The target is the antitoxin VbhA domain-containing protein from Rhizobium sp. NFR07.

Target sequence: MTQERRRAVFETILKKTEERGDKFEDDPGFRASVEEWITGTIEISDLWERYRALCRMRQSAKAVIRSKLK

Starting nanobody binder: EVQLLESGGGLVQPGGSLRLSCAASGRTSSIDVMAWFRQAPGKERELVSEIYSGGSTNYADSVKGRFTISRDNSKNTLYLQMNSLKPEDTAVYYCNAFRFGRRRSGEYWGQGTLVTVSS

The two are predicted to dock like this:
Amino acid sequence: MTQERRRAVFETILKKTEERGDKFEDDPGFRASVEEWITGTIEISDLWERYRALCRMRQSAKAVIRSKLK
Amino acid sequence: EVQLLESGGGLVQPGGSLRLSCAASGRTSSIDVMAWFRQAPGKERELVSEIYSGGSTNYADSVKGRFTISRDNSKNTLYLQMNSLKPEDTAVYYCNAFRFGRRRSGEYWGQGTLVTVSS
Repeated sequence: MTQERRRAVFETILKKTEERGDKFEDDPGFRASVEEWITGTIEISDLWERYRALCRMRQSAKAVIRSKLK
Repeated sequence: EVQLLESGGGLVQPGGSLRLSCAASGRTSSIDVMAWFRQAPGKERELVSEIYSGGSTNYADSVKGRFTISRDNSKNTLYLQMNSLKPEDTAVYYCNAFRFGRRRSGEYWGQGTLVTVSS
């Protein structure tokens, strides 16, 4: 995909997230990864895996906190 | 909550074709990305193809020109048309769906469907 197409995919996802009353990701590291993808430094599958990893890390941290608060 | 169910796997000769289906049910209207992954015996799971809610698609280099991803929104079904199949395409194929959101994100996987390409 061209840089123009990559930005359009990202903007579509942003728009749809806001339309459903949510907010897109504002983590600075992930936002930097979005720009790496747009410029061609990484591929789209790398970008989505980074976001999936971020989400999985948040879920794991919640589980650890719950187990310590017994 | 989203459930994914793959079908269409089987045994096929080299050069043959198969079409995989992934039926999605539940809260499917907010899915942002759907994808096919595959895992061959003794190998790591790899991305095969993906489709975004805006209609843009992406393919692994190893399948470009041979595989086509598509989605029928009226049936909530994801397809993978596989042509010119090779023995190296033998794998369990998984359907995957993802929804972005700081308040509510979700990642969903199917159980997989086996594709065997052998003479």

All structures and mutation effects described here come from computational prediction, not measurement.

## Position 101

Is the binder variant with G to K at position 101 going to bind the target worse? Yes, it is predicted to, so the starting design remains the incumbent. This CDR3 glycine grazes target T17, D22, K23 and Y51. With lysine, the binder cannot be placed reliably, perhaps because a long side chain lacks room here.

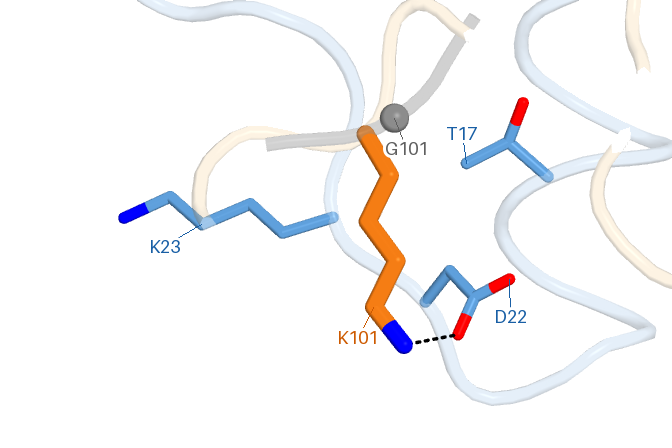
G to K at position 101, with the old residue gray, the new one orange and target T17, D22 and K23 blue. Dashes in these pictures mark polar contacts in a single prediction; the text follows the consensus of the predictions, so the two can differ.

## Positions 52 and 105

Would the variant with Y to I at position 52 and S to I at position 105 be preferred over the incumbent? No, the incumbent is predicted to bind far better. Binder Y52 rests against target M1 and V9, while binder S105 just reaches target C55. The variant's pose is uncertain, and neither mutation can be blamed alone.

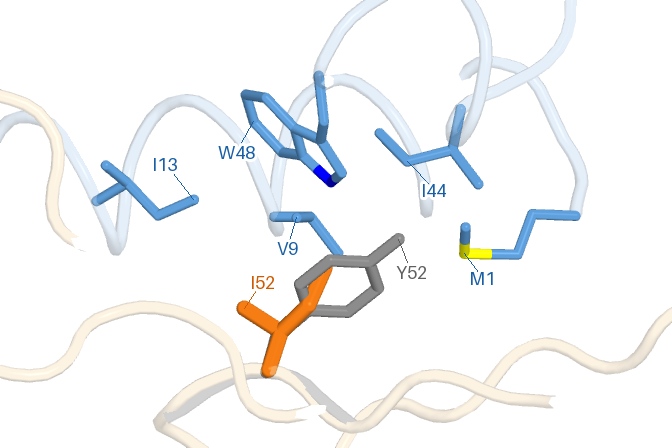
Y to I at position 52, overlaid on the earlier pose near target M1, V9 and I44.

## Positions 52 and 101

Would you expect Y to H at position 52 and G to R at position 101 to loosen the binder's hold? Yes, the modelled hold loosens, and no dependable pose emerges. Histidine offers target M1 and V9 a smaller, more polar ring. Arginine may crowd position 101, as suspected for lysine, but the two effects cannot be separated.

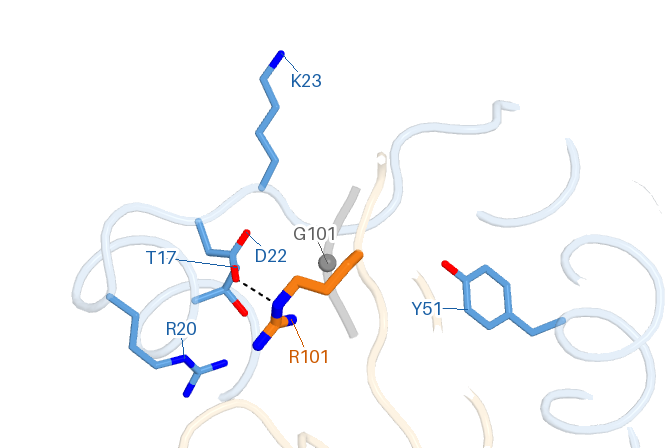
G to R at position 101, near target T17, R20, D22, K23 and Y51.

## Position 32

Does D to N at position 32 enhance binding? No, it reduces predicted binding. Binder D32, in CDR1, lies against target I13 and forms a salt bridge with target R20. Asparagine's contacts are uncertain, but since it is neutral and similar in size, the charge probably matters.

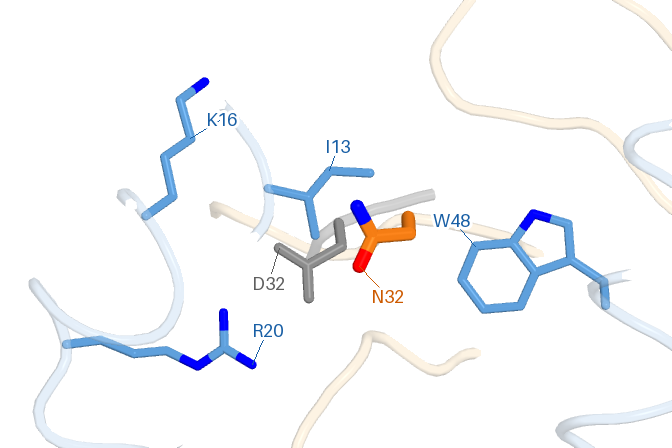
D to N at position 32, near target I13, K16 and R20.

## Position 32

Is the variant with D to Y at position 32 going to bind worse? Yes, far worse in the prediction. Tyrosine puts a bulky, neutral ring in place of the acid that pairs with target R20. There is no trustworthy pose to show where that ring goes.

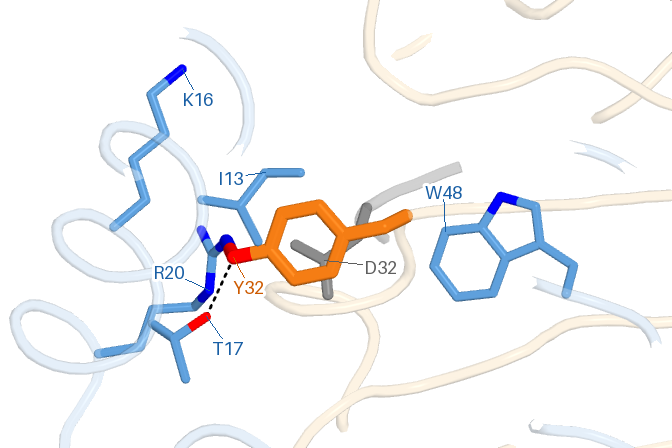
D to Y at position 32, near target I13, K16, T17 and R20.

## Position 102

Would R to D at position 102 be preferred for engaging the target? No, the incumbent is expected to bind better. Binder R102 hydrogen-bonds through its backbone to target D22 and K23, lies along K23 and E25, and forms a salt bridge with D26. The variant has no clear pose. Aspartate may be repelled by this acidic loop, outweighing any benefit of removing a positive charge near target R58.

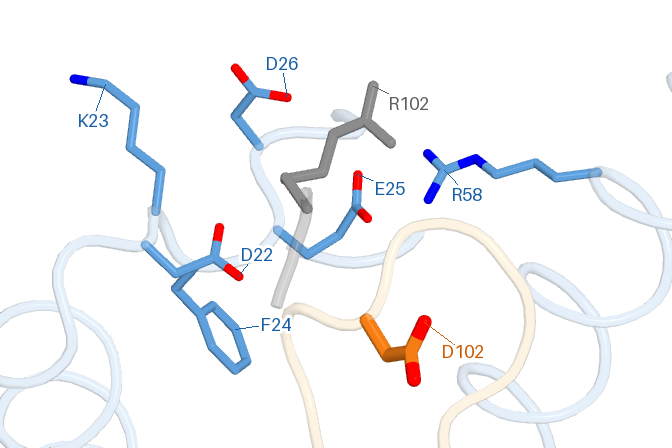
R to D at position 102, overlaid on the earlier pose beside target D22 through D26 and R58.

## Positions 32 and 101

Would you expect D to W at position 32 and G to K at position 101 to loosen the hold? Yes, the predicted hold loosens greatly. The new contacts are unresolved, but tryptophan cannot keep the salt bridge to target R20, and the lysine is already unfavorable alone.

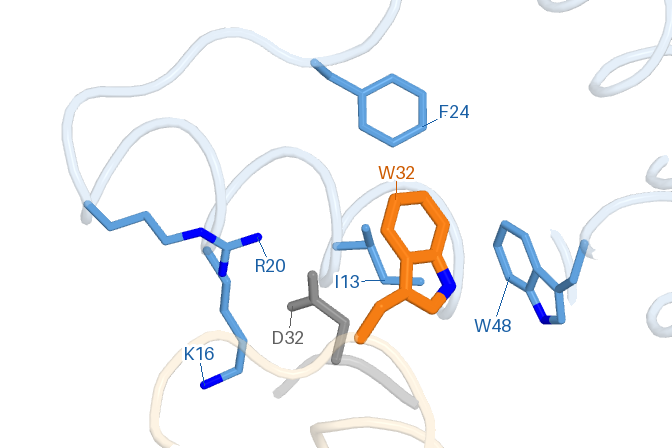
D to W at position 32, overlaid on the earlier pose near target I13, R20 and F24.

## Position 32

Does D to P at position 32 enhance binding? No, computed binding falls, and the binder's placement becomes doubtful. Proline has no charge to offer target R20 and may also distort the CDR1 backbone.

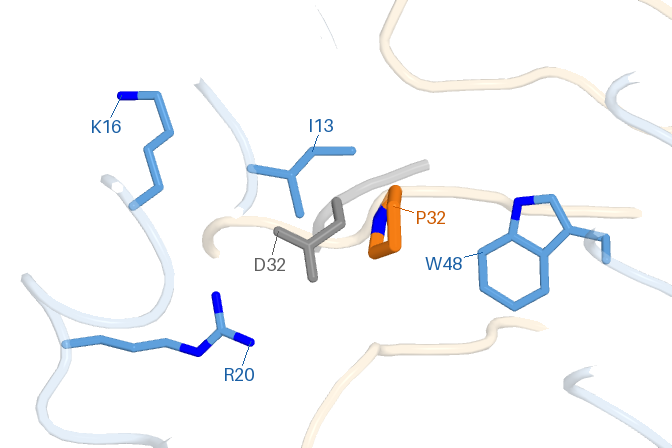
D to P at position 32, near target I13, K16 and R20.

## Position 107

Is the variant with E to G at position 107 going to bind worse? No, it is predicted to bind far better and becomes the incumbent. Binder E107, in CDR3, forms a salt bridge with target R52, whereas glycine only brushes target W48.

Elsewhere, binder F37 meets target S45, and binder N58 hydrogen-bonds to the backbone of target M1. Binder F98 trades target Y51 for I44, and binder F100 leaves target I13. Glycine may let the interface settle in a way worth more than the lost salt bridge.

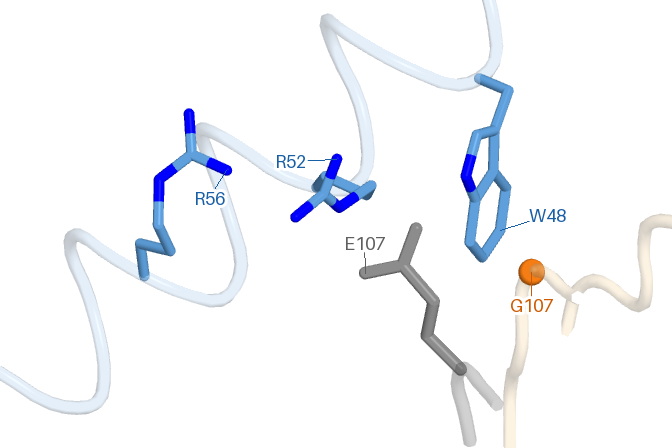
E to G at position 107, near target W48, R52 and R56.

## Position 56

Would S to D at position 56 be preferred over the incumbent? No, predicted binding is about equal, so the incumbent stays. This CDR2 serine skims target R5 and V9, while aspartate forms a salt bridge with R5 and presses against V9. The cost of stripping water from the charges may offset these contacts.

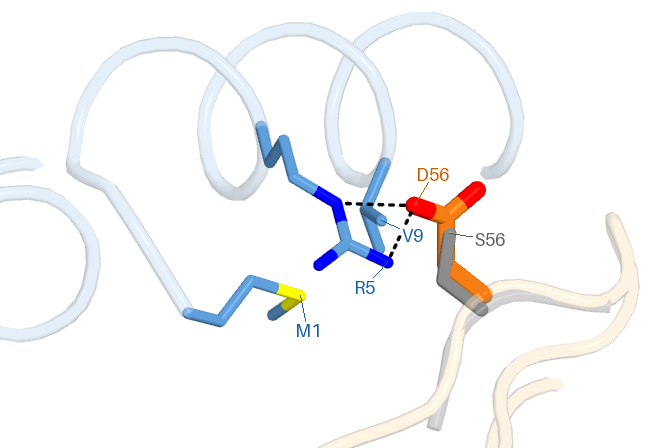
S to D at position 56, near target M1, R5 and V9.

## Positions 31 and 56

Would you expect I to F at position 31 and S to D at position 56 to loosen the hold? No, the modelled hold tightens, and both mutations carry forward. Binder D56 again engages target R5 and V9, while binder S30 loses a backbone hydrogen bond to target R20 and binder R99 loses a salt bridge to target D22.

Since D56 alone changes little, the gain appears to need binder F31, perhaps in combination. Neither residue at position 31 touches the target steadily, so contacts leave this unexplained.

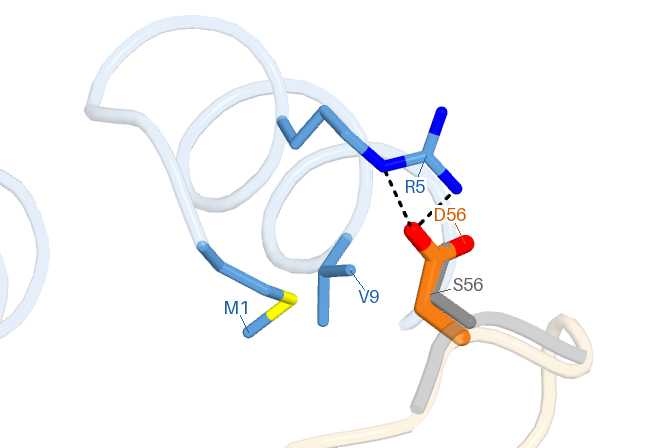
S to D at position 56 in the paired variant, near target M1, R5 and V9.

## Positions 56 and 100

Does the variant with D to W at position 56 and F to L at position 100 enhance binding? No, predicted binding drops sharply. Tryptophan keeps contact with target V9 but loses the R5 salt bridge. Binder F100 nestles among target F24, F30, L47, W48 and Y51; leucine gives up F30, L47 and a backbone hydrogen bond to target R20. The pose also shifts, and binder G101 loses its backbone bond to target Y51. Either mutation could be responsible.

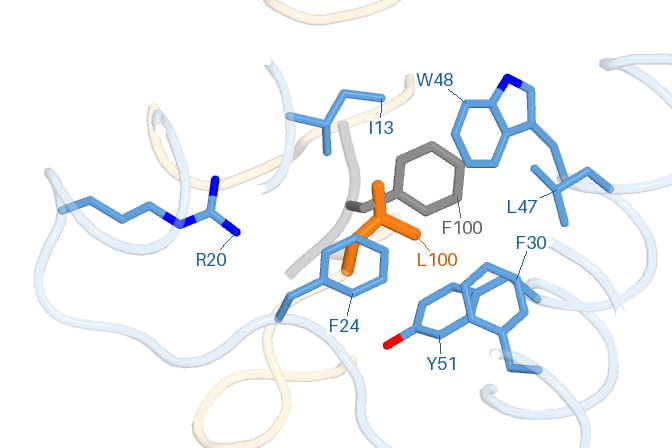
F to L at position 100, among target F24, F30, L47, W48 and Y51.

## Position 106

Is the variant with G to L at position 106 going to bind worse? No, about equally in the prediction, and glycine stays. Both residues only graze target W48, suggesting that extra hydrophobic bulk finds little use at this spot in CDR3.

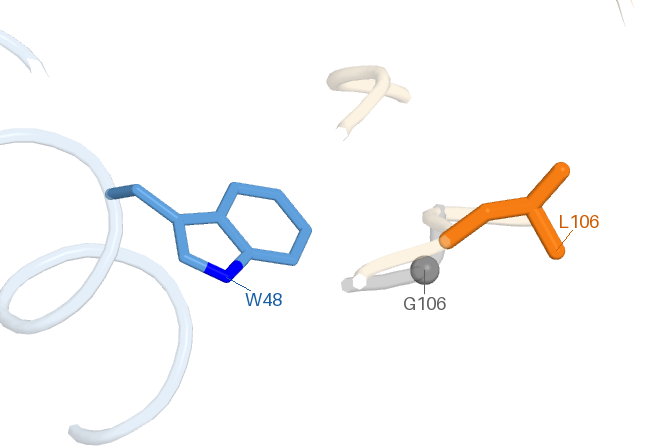
G to L at position 106, beside target W48.

## Position 28

Would T to I at position 28 be preferred over the incumbent? Yes, this variant is predicted to bind better and takes over. Neither CDR1 residue makes lasting contact with the target. Binder S30 regains its backbone hydrogen bond to target R20, while binder F37 parts from target S45. An indirect effect on the loop's shape is plausible.

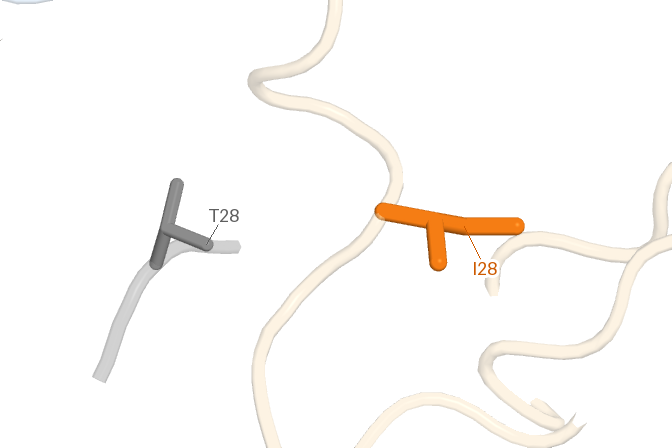
T to I at position 28, with the old binder overlaid on the new pose and no target residue near enough to draw.

## Positions 57 and 58

Would you expect T to Q at position 57 and N to Q at position 58 to loosen the hold? No, the computed hold is essentially unchanged, and neither is kept. Binder position 57 loses its faint contact with target M1 and R5, while the longer side chain at 58 settles against M1. These small CDR2 changes may cancel or matter little.

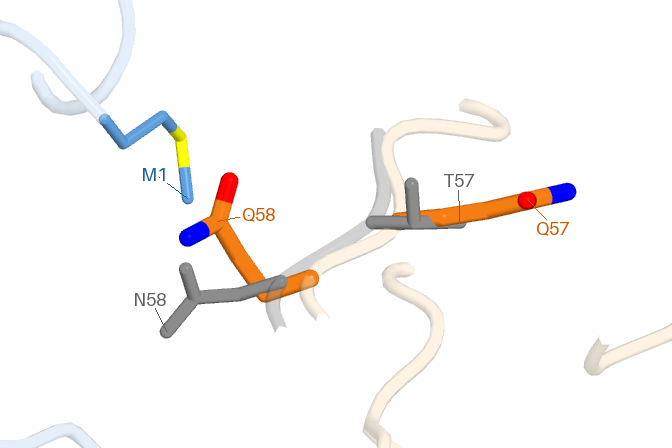
T to Q at position 57 and N to Q at position 58, beside target M1.

## Position 32

Does D to I at position 32 enhance binding? No, it greatly reduces predicted binding. Isoleucine still touches target I13, but the R20 salt bridge disappears. So do binder S30's hydrogen bond to target R20 and binder S53's contact with target K16. Hydrophobic packing seems a poor substitute for the charge pair.

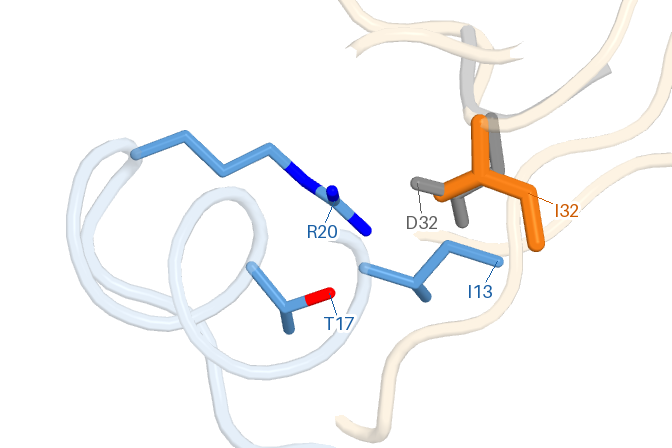
D to I at position 32, near target I13, T17 and R20.

## Positions 30 and 32

Is the variant with S to D at position 30 and D to Y at position 32 going to bind worse? Yes, it is predicted to bind far worse. Binder D30 swaps serine's backbone bond to target R20 for a salt bridge, and binder Y32 reaches target V9, F10, I13, F24, W37, I44 and L47. However, the original salt bridge is gone, as is binder F100's backbone bond to target R20. Apparently a relocated acid and broad packing cannot replace binder D32.

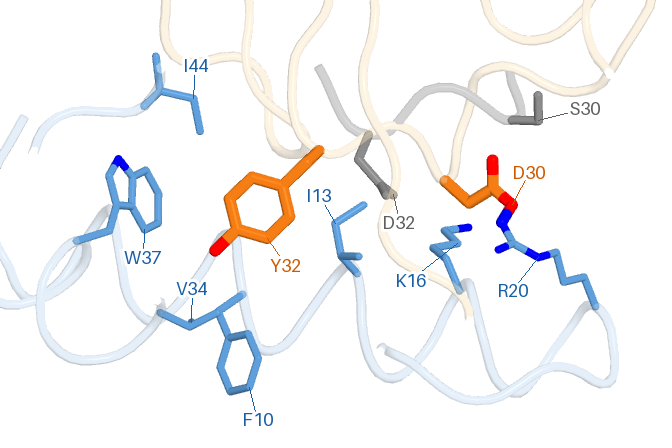
S to D at position 30 and D to Y at position 32, near target F10, I13, K16, R20 and W37.

## Positions 53 and 100

Would the variant with S to L at position 53 and F to L at position 100 be preferred? No, the incumbent is expected to bind far better. Binder position 53 still touches target K16, but binder L100 misses target L47. Binder S30 also loses its bond to target R20, and binder S105 its packing against target W48. Both variants containing L100 fare poorly, suggesting that the aromatic ring matters, though neither isolates it.

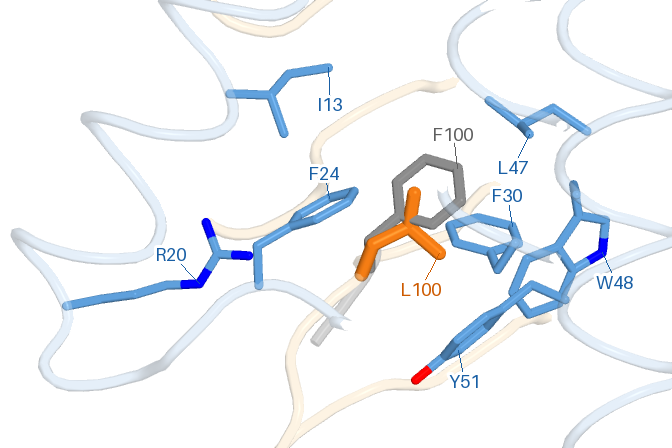
F to L at position 100, among target R20, F24, F30, L47, W48 and Y51.

## Position 105

Would you expect S to P at position 105 to loosen the hold? No, the predicted hold is about the same, and serine stays. This CDR3 serine lies against target W48 and Y51, while proline meets Y51 and C55, apparently an even exchange.

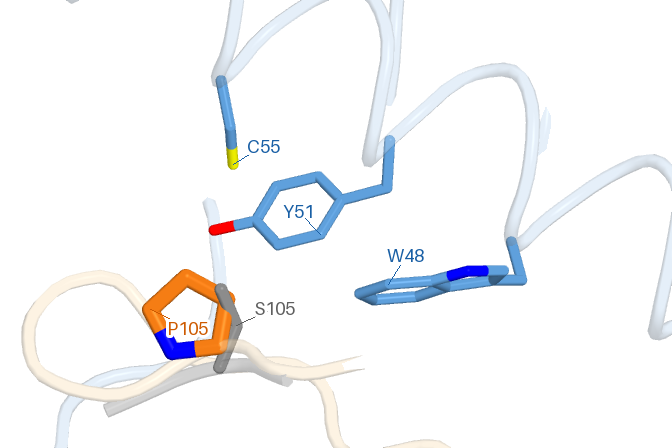
S to P at position 105, near target W48, Y51 and C55.

## What the predictions favor

The best design carries T to I at position 28, I to F at position 31, S to D at position 56 and E to G at position 107. Its interface is confidently modelled, and it is predicted to bind far better than the starting design.

Final sequence: EVQLLESGGGLVQPGGSLRLSCAASGRISSFDVMAWFRQAPGKERELVSEIYSGGDTNYADSVKGRFTISRDNSKNTLYLQMNSLKPEDTAVYYCNAFRFGRRRSGGYWGQGTLVTVSS

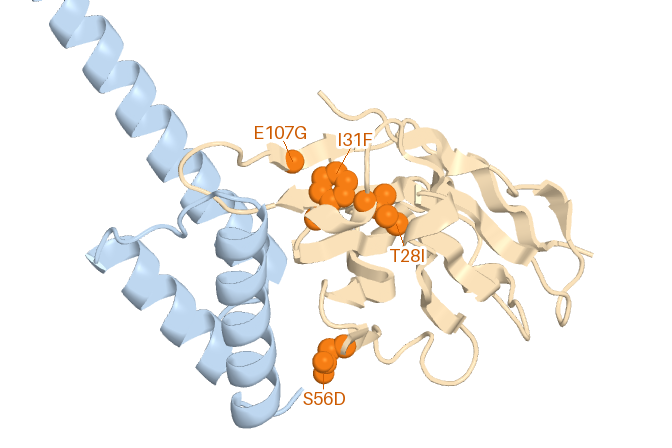
The final complex, with the target pale blue, the binder pale orange and the mutated side chains as orange spheres.

The predictions favor aspartate at binder position 32, paired with target R20, and probably phenylalanine at 100, among target F24, F30, L47, W48 and Y51. Binder V33, Y52 and F98 extend the hydrophobic contact around target I44. Along the target's acidic loop, they favor arginine at binder position 102, paired with target E25 and D26, while the CDR3 backbone hydrogen-bonds to target D22 and K23.

They also favor glycine at binder positions 101 and 107, isoleucine at 28, and F31 together with D56, which pairs with target R5. The changes tried singly at 105 and 106, and jointly at 57 and 58, make little difference. The predictions argue against neutral replacements at 32, long basic side chains at 101, an acid at 102 and, less certainly, losing the aromatic ring at 100 or the tyrosine at 52.